# An antibody Fv against a Cellvibrionales DUF2288 protein

A tryptophan on a strand is the bulkiest residue of this site, which also takes in nearby helices and loops. The target is a DUF2288 domain-containing protein from a Cellvibrionales bacterium, or possibly one domain of it.

Target: MNDNMLDNIYEQTSKIAWRELARFFAGGKVLLVDNSLNLVEVAAAVSSDSTKVVSQWVGANQLAAVSDEQALDWHQKDEHLWAVVTAPWVLVQLIKKQ

Starting Fv: VH: QVQLQESGAELVRPGASVKLSCKASGYDFLVYFHNWVKQRPGQGLEWIGNIYAVDAETNYNQKFKDKATLTVDKSSNTAYIQLSSPTSEDSAVYYCTRGTQRTRYWGQGTTLTVSA VL: DIQLTQSPALMSASPGEKVTMTCSASSSRSIMYWYQQKPRSSPKPWIYLALQSQSGVPARFSGSGSGTSYSLTISSMEAEDAATYYCQQQVDSKITFGGGTKLELK

The two are predicted to dock like this:
Amino acid sequence: MNDNMLDNIYEQTSKIAWRELARFFAGGKVLLVDNSLNLVEVAAAVSSDSTKVVSQWVGANQLAAVSDEQALDWHQKDEHLWAVVTAPWVLVQLIKKQ
Amino acid sequence: QVQLQESGAELVRPGASVKLSCKASGYDFLVYFHNWVKQRPGQGLEWIGNIYAVDAETNYNQKFKDKATLTVDKSSNTAYIQLSSPTSEDSAVYYCTRGTQRTRYWGQGTTLTVSA
Amino acid sequence: DIQLTQSPALMSASPGEKVTMTCSASSSRSIMYWYQQKPRSSPKPWIYLALQSQSGVPARFSGSGSGTSYSLTISSMEAEDAATYYCQQQVDSKITFGGGTKLELK
């Protein structure tokens, strides 16, 4: 994984309202990244199909599906998340509260 | 609880248009794409297409784009598939389904028989 | 367009036998899902995100693989496991299913 890929992914990472992601969730394209992980590094690994580390994250629930209950809660609270597109996926991560 | 209730079995003559329905309950119909899947007797699953109720956006398997028309009725939380000019090749079970990366819910299937 | 090739199309196993079936994708751009289907029933979600079991799936089932090569393994065959198993991927809002592996009890 080279520095240009990481820089490009970092520049494509944005804060967005969950409601703006409704269509991606509806299409089954959203994955939740646990706050213990670096979102940009996860996006790079998913984009490059780095299968061992991705499998480890899924097995540890650090990269997970968004549940119906989470999606409803985020919609009702007008939640905002970090998001990055790594086609065909949209990776999201909760923003830490201050 | 999530439910997808499909319409009952249909027996139609060749060429007679048919419309199958899938009534959703237990969730917000607008939040998900709804998909249709065909399965002929003794054969595998074929994805036909999907539809998003908010704006009726559709995506079709190229194989079915001239055969199937997907629509929704938002007021009744119902998805529809209309099959044009049915032939014996269209005799199959038709499933409606909705899913995320976490899981997928399937209707019970509707058996369509196109008589000779 | 994604093509999914499942192997074998048909297999038999005796109770207690280890069973492995495979699904090969023509593209590495997606993660694999698995479904179990018994006759006259709709498919049931079985494995999601390549390796995670759905609720109620017996612990003897496991998924593995990455990229273009995925497997579903039953560590010890039981009679109730006789079914057809389908792999599935989704790319660009389109869904593709494998042709299925029919598993029979020997």

All structures were modelled, and their binding effects were predicted rather than measured. Binder residues carry VH or VL and are numbered sequentially along each chain; unprefixed residues belong to the target. Each variant was built on, and compared with, the best design so far.

## The heavy-chain loops near Ala65 and Asp68

Owing to tyrosine in place of VH Arg102, the predicted complex weakened sharply. The arginine, in CDR-H3, had rested against Ala65, and the variant could not be placed with confidence. A rigid, neutral ring may be a poor substitute for a flexible, charged chain here.

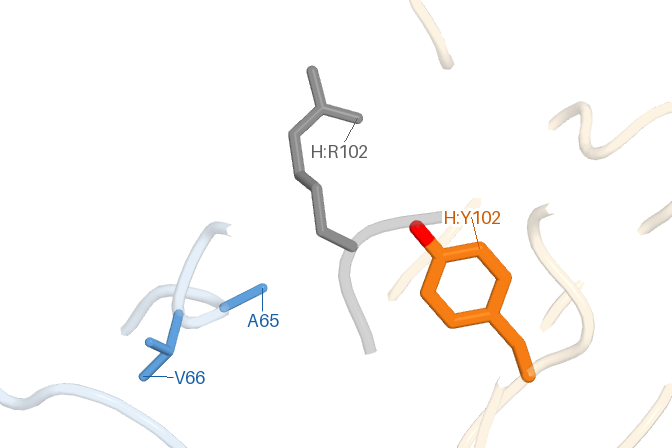
Tyrosine in place of VH Arg102 near Ala65 and Val66, overlaid on the earlier pose, with the old side chain gray, the new orange and the target blue. These views use one predicted model apiece and draw its polar contacts as dashes; the text follows the consensus of the predictions, so the two can differ.

With alanine in place of VH Tyr32, the binder was predicted to outperform the starting design. The CDR-H1 tyrosine had lain against Phe25 and hydrogen-bonded to Asp68, whereas alanine only grazed Ala26. The pose shifted, bringing VH Val31 against Ala22 and VH Phe33 against Arg23, while the salt bridge from VH Asp55 to Arg23 was among the losses. Removing the ring may have allowed a better overall seating. The change was kept.

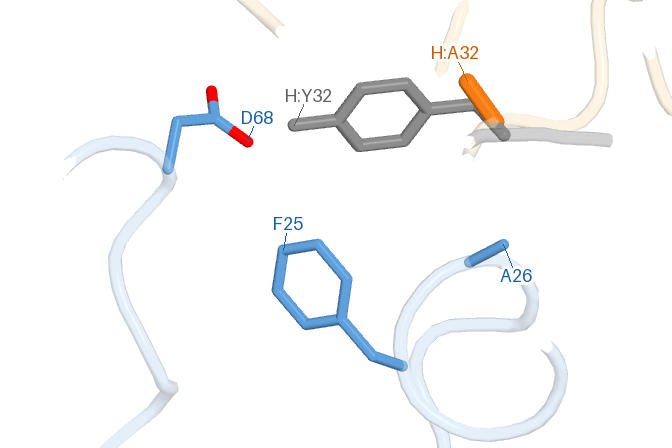
Alanine in place of VH Tyr32, with Phe25, Ala26 and Asp68.

## CDR-L2 and the Ser55 helix

A note on serine in place of VL Leu51: it left predicted affinity about as it was. Leucine had packed against Ser55, which serine scarcely reached. VL Ile31 picked up that contact, and other gains and losses may have cancelled. Leucine stayed.

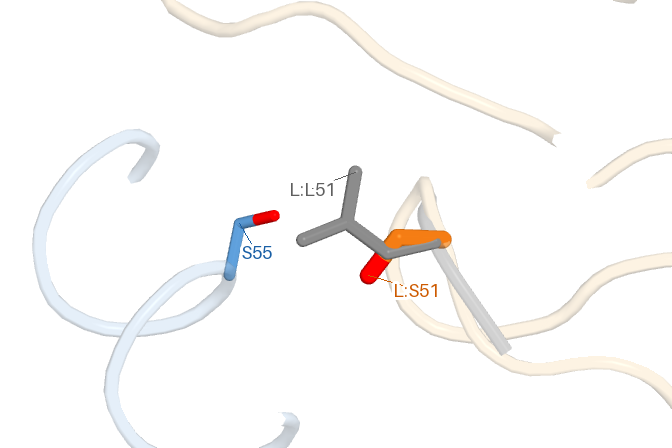
Serine in place of VL Leu51 beside Ser55, with the old binder overlaid on the new pose.

## The heavy chain from Arg23 to Asp68

Owing to glutamate in place of VH Tyr27, the modelled complex became much weaker. This CDR-H1 tyrosine had leaned on Asp68, but glutamate found no stable partner. The pose moved and VH Arg98 lost its salt bridge to Asp68, although VH Thr100 gained a hydrogen bond there. Repulsion between the two acids was a plausible cause, and the change was dropped.

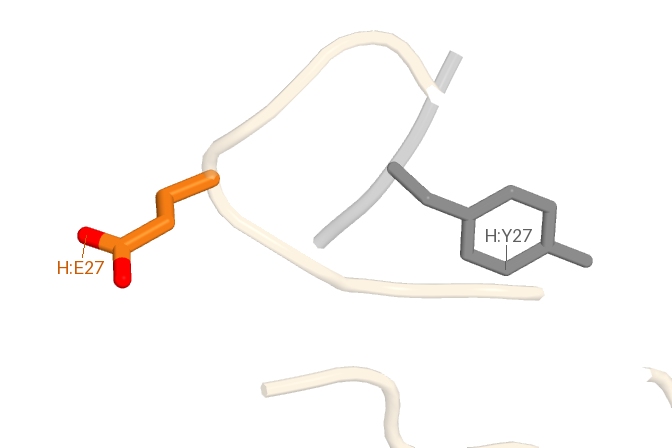
Glutamate in place of VH Tyr27, with the old binder overlaid on the new pose and no target residue near enough to draw.

With alanine in place of VH Phe33 and valine in place of VH Gln101, the binder fell far below the best design so far in predicted binding. The CDR-H1 phenylalanine had covered Arg23, Ala26 and Gly27. The CDR-H3 glutamine had touched Gly28, Leu31, Ala65 and Trp89 and hydrogen-bonded to the Val30 backbone, which a valine side chain cannot do. No reliable pose emerged, and the two effects could not be separated.

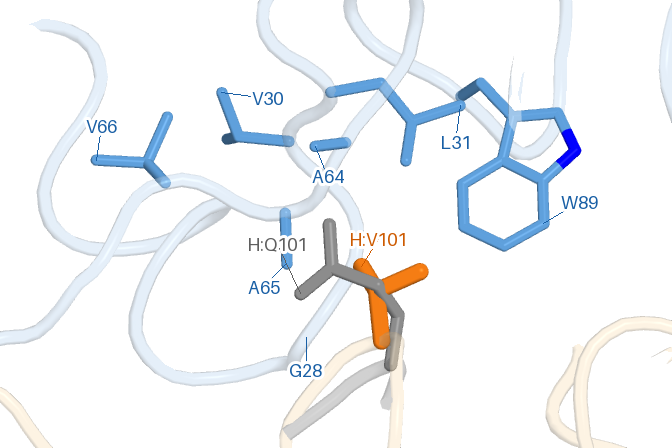
Valine in place of VH Gln101, with surrounding residues including Gly28, Val30, Leu31, Ala65 and Trp89.

Valine in place of VH Phe33, tried alone, greatly lowered predicted affinity. The contacts with Arg23, Ala26 and Gly27 gave way to an uncertain pose. Alanine and glycine leave a shallow helix surface, which a broad ring probably covers better than a short, branched side chain.

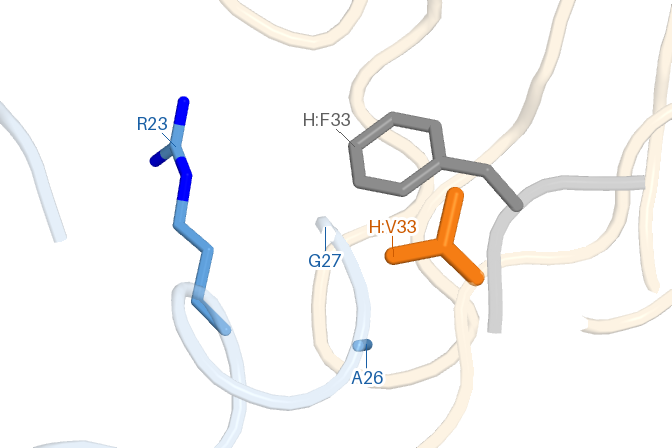
Valine in place of VH Phe33, with Arg23, Ala26 and Gly27.

Owing to asparagine in place of VH Tyr27 and tyrosine in place of VH Arg98, the predicted complex weakened severely. Both original residues had met Asp68, the tyrosine by packing and the CDR-H3 arginine through a salt bridge. The model found no dependable pose. Losing the charge pair may have mattered, but neither change was isolated.

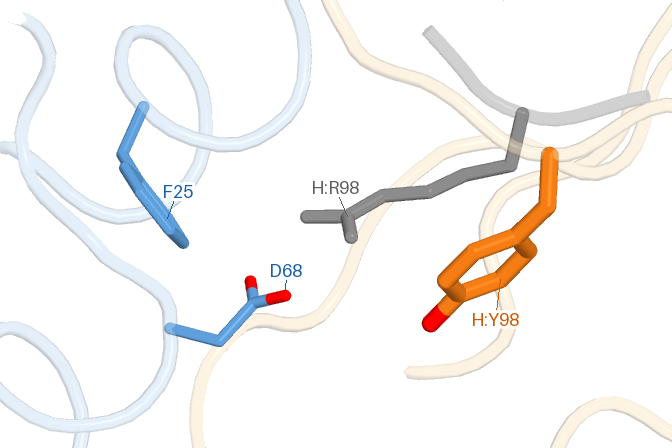
Tyrosine in place of VH Arg98 near Phe25 and Asp68, overlaid on the earlier pose.

With asparagine in place of VH Gln101, the binder beat the best design so far in predicted binding. The shorter amide gave up Leu31 and Trp89, but kept the hydrogen bond to the Val30 backbone and added one to the Gly28 backbone. VH Thr100 settled against Phe25, VL Tyr48 against Ala65 and VL Leu49 against Leu31. Asparagine's reach seemed to suit this stretch of backbone, and it was carried forward.

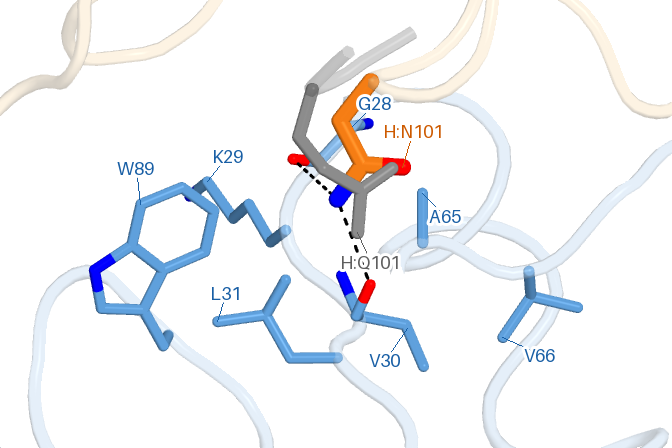
Asparagine in place of VH Gln101, with surrounding residues including Gly28, Val30, Leu31, Ala65 and Trp89.

A note on aspartate in place of VH Phe33 with threonine in place of VL Ser30: the pair cut predicted affinity steeply. The CDR-L1 serine had made no lasting contact, while the ring had spanned Arg23, Ala26 and Gly27. The variant had no trustworthy pose. Given the valine result, loss of the ring was the likelier cause, though threonine was never tested alone.

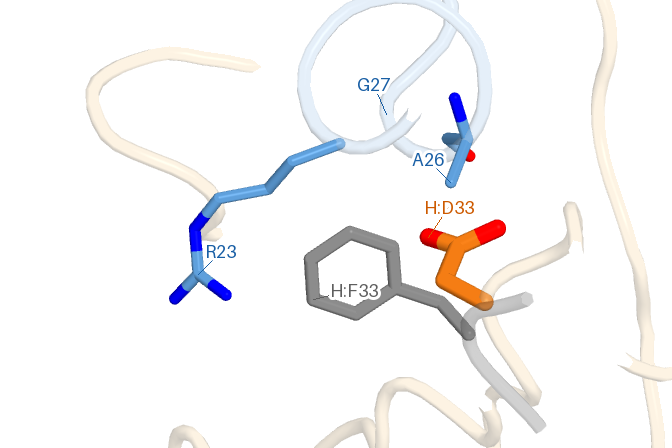
Aspartate in place of VH Phe33, with Arg23, Ala26 and Gly27.

## The patch around Leu31 and Ala65

Owing to lysine in place of VL Tyr48, the computed complex was far weaker. The framework tyrosine had rested on Ala65, and lysine held no steady contact. VL Leu49 also came away from Leu31 and Ala65, and VH Thr100 from Phe25. The ring may have supported its neighbours on this nonpolar patch.

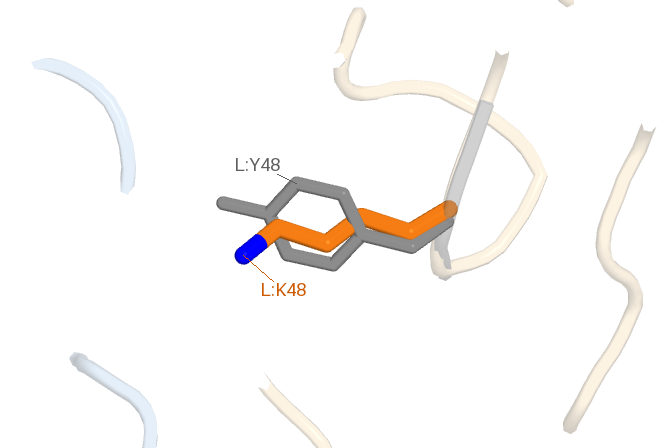
Lysine in place of VL Tyr48, with the old binder overlaid on the new pose and no target residue near enough to draw.

With arginine in place of VH Gly99 and asparagine in place of VL Leu49, the binder was predicted to trail the best design so far by a wide margin. The CDR-H3 glycine had only brushed Ala26, and arginine reached the Gly27 backbone with a hydrogen bond. In CDR-L2, however, asparagine lost leucine's hold on Leu31 and Ala65. The pose shifted, and VH Asn101 lost its bond to Gly28. Added bulk, lost hydrophobic packing or both could have been responsible.

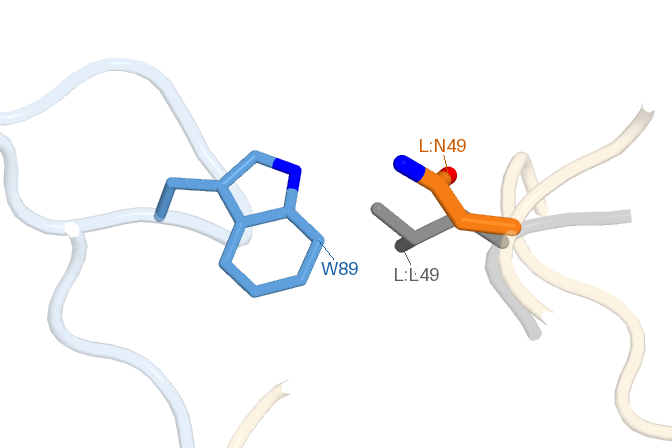
Asparagine in place of VL Leu49 near Trp89, with the old binder overlaid on the new pose.

## The Val58 helix and the Phe25 helix

Serine in place of VL Leu51, together with lysine in place of VL Gln52, improved predicted affinity. Serine traded leucine's packing on Val58 for a hydrogen bond to the Ser55 backbone. Lysine kept glutamine's hydrogen bond to Asn61 and lay against Val58 instead of bonding to its backbone. VL Ile31 gained Val54 and Ser55, and VH Asp55 regained Arg23. Serine alone had made little difference in an earlier design, so the gain could have come from lysine, the pairing or the altered background. Both changes were kept.

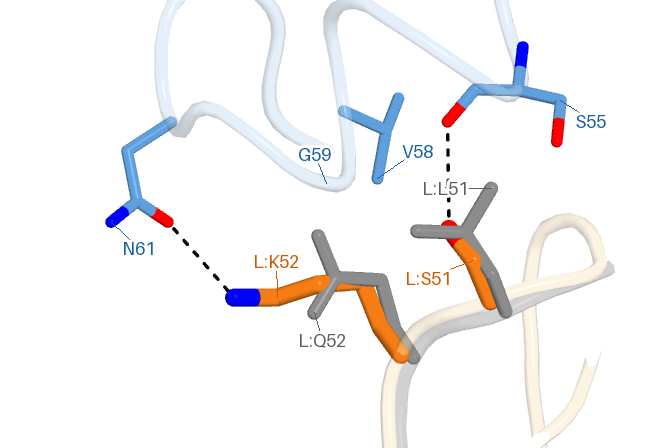
Serine in place of VL Leu51 and lysine in place of VL Gln52, with Ser55, Val58, Gly59 and Asn61.

Owing to leucine in place of VH Thr100 and valine in place of VL Lys52, the predicted complex weakened drastically. The CDR-H3 threonine had touched Phe25, and the lysine had engaged Val58 and Asn61. No convincing pose remained. Leucine may have crowded the loop, and valine could not supply lysine's hydrogen bond, but their shares were unresolved.

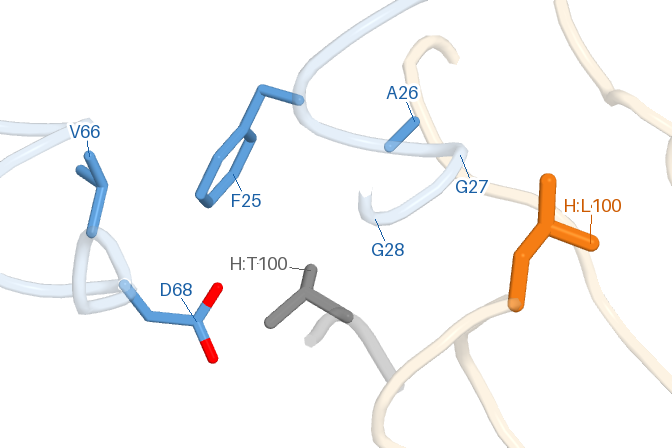
Leucine in place of VH Thr100, overlaid on the earlier pose, with residues including Phe25, Val66 and Asp68.

With aspartate in place of VH Thr100, the binder underperformed the best design so far in predicted binding. Where threonine had packed against Phe25, aspartate put a negative charge close to Asp68, which probably repelled it. Threonine stayed.

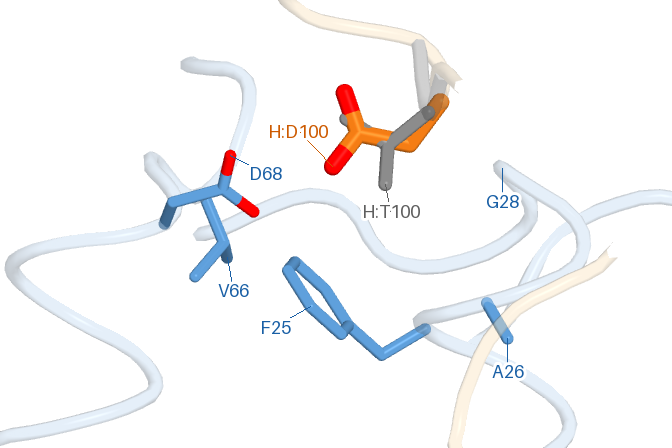
Aspartate in place of VH Thr100, with residues including Phe25, Val66 and Asp68.

A note on tryptophan in place of VH Tyr52 with threonine in place of VL Ser51: predicted affinity was essentially unchanged. The larger CDR-H2 ring kept Arg23 and added Ala26. Threonine lost serine's bond to the Ser55 backbone and only skimmed that helix, and the VH Asp55 salt bridge disappeared. These effects may have offset one another, and neither change was kept.

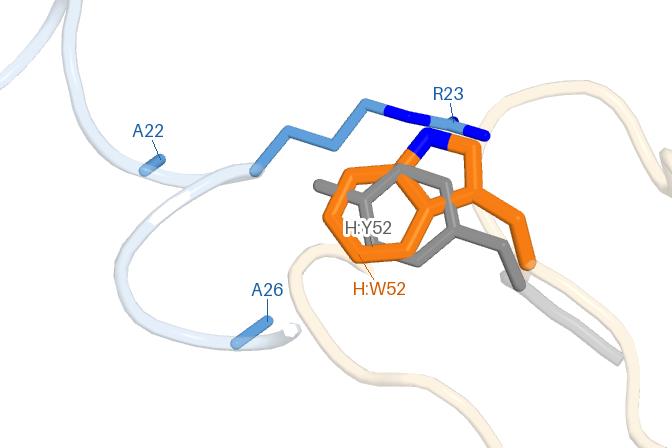
Tryptophan in place of VH Tyr52, with Ala22, Arg23 and Ala26.

## The whole interface

The best design overall carried VH Ala32, VH Asn101, VL Ser51 and VL Lys52. It was predicted to bind far better than the start, with a confidently modelled interface.

Final Fv: VH: QVQLQESGAELVRPGASVKLSCKASGYDFLVAFHNWVKQRPGQGLEWIGNIYAVDAETNYNQKFKDKATLTVDKSSNTAYIQLSSPTSEDSAVYYCTRGTNRTRYWGQGTTLTVSA VL: DIQLTQSPALMSASPGEKVTMTCSASSSRSIMYWYQQKPRSSPKPWIYLASKSQSGVPARFSGSGSGTSYSLTISSMEAEDAATYYCQQQVDSKITFGGGTKLELK

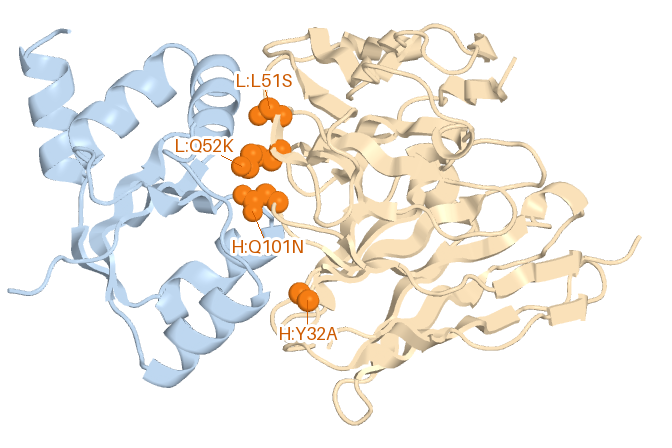
The final complex, with the target pale blue, the binder pale orange and side chains that differ from the start as orange spheres.

The predictions favored an aromatic ring at VH 33 over Ala26 and Gly27, and a short amide at VH 101 bonding to the Gly28 and Val30 backbone. They preferred alanine to tyrosine at VH 32, and retained tyrosine at VH 27 and arginine at VH 102. In the best model, VH Arg98 paired with Asp68, while VH Asp55 and VH Glu57 paired with Arg23.

On the light chain, the predictions favored VL Tyr48 beside a hydrophobic VL Leu49, which covered Leu31, Val58, Ala65 and Trp89. Along the Ser55 helix, they favored serine at VL 51 combined with lysine at VL 52. They argued against acidic side chains near Asp68 at VH 27 or VH 100, smaller residues at VH 33, and lysine at VL 48.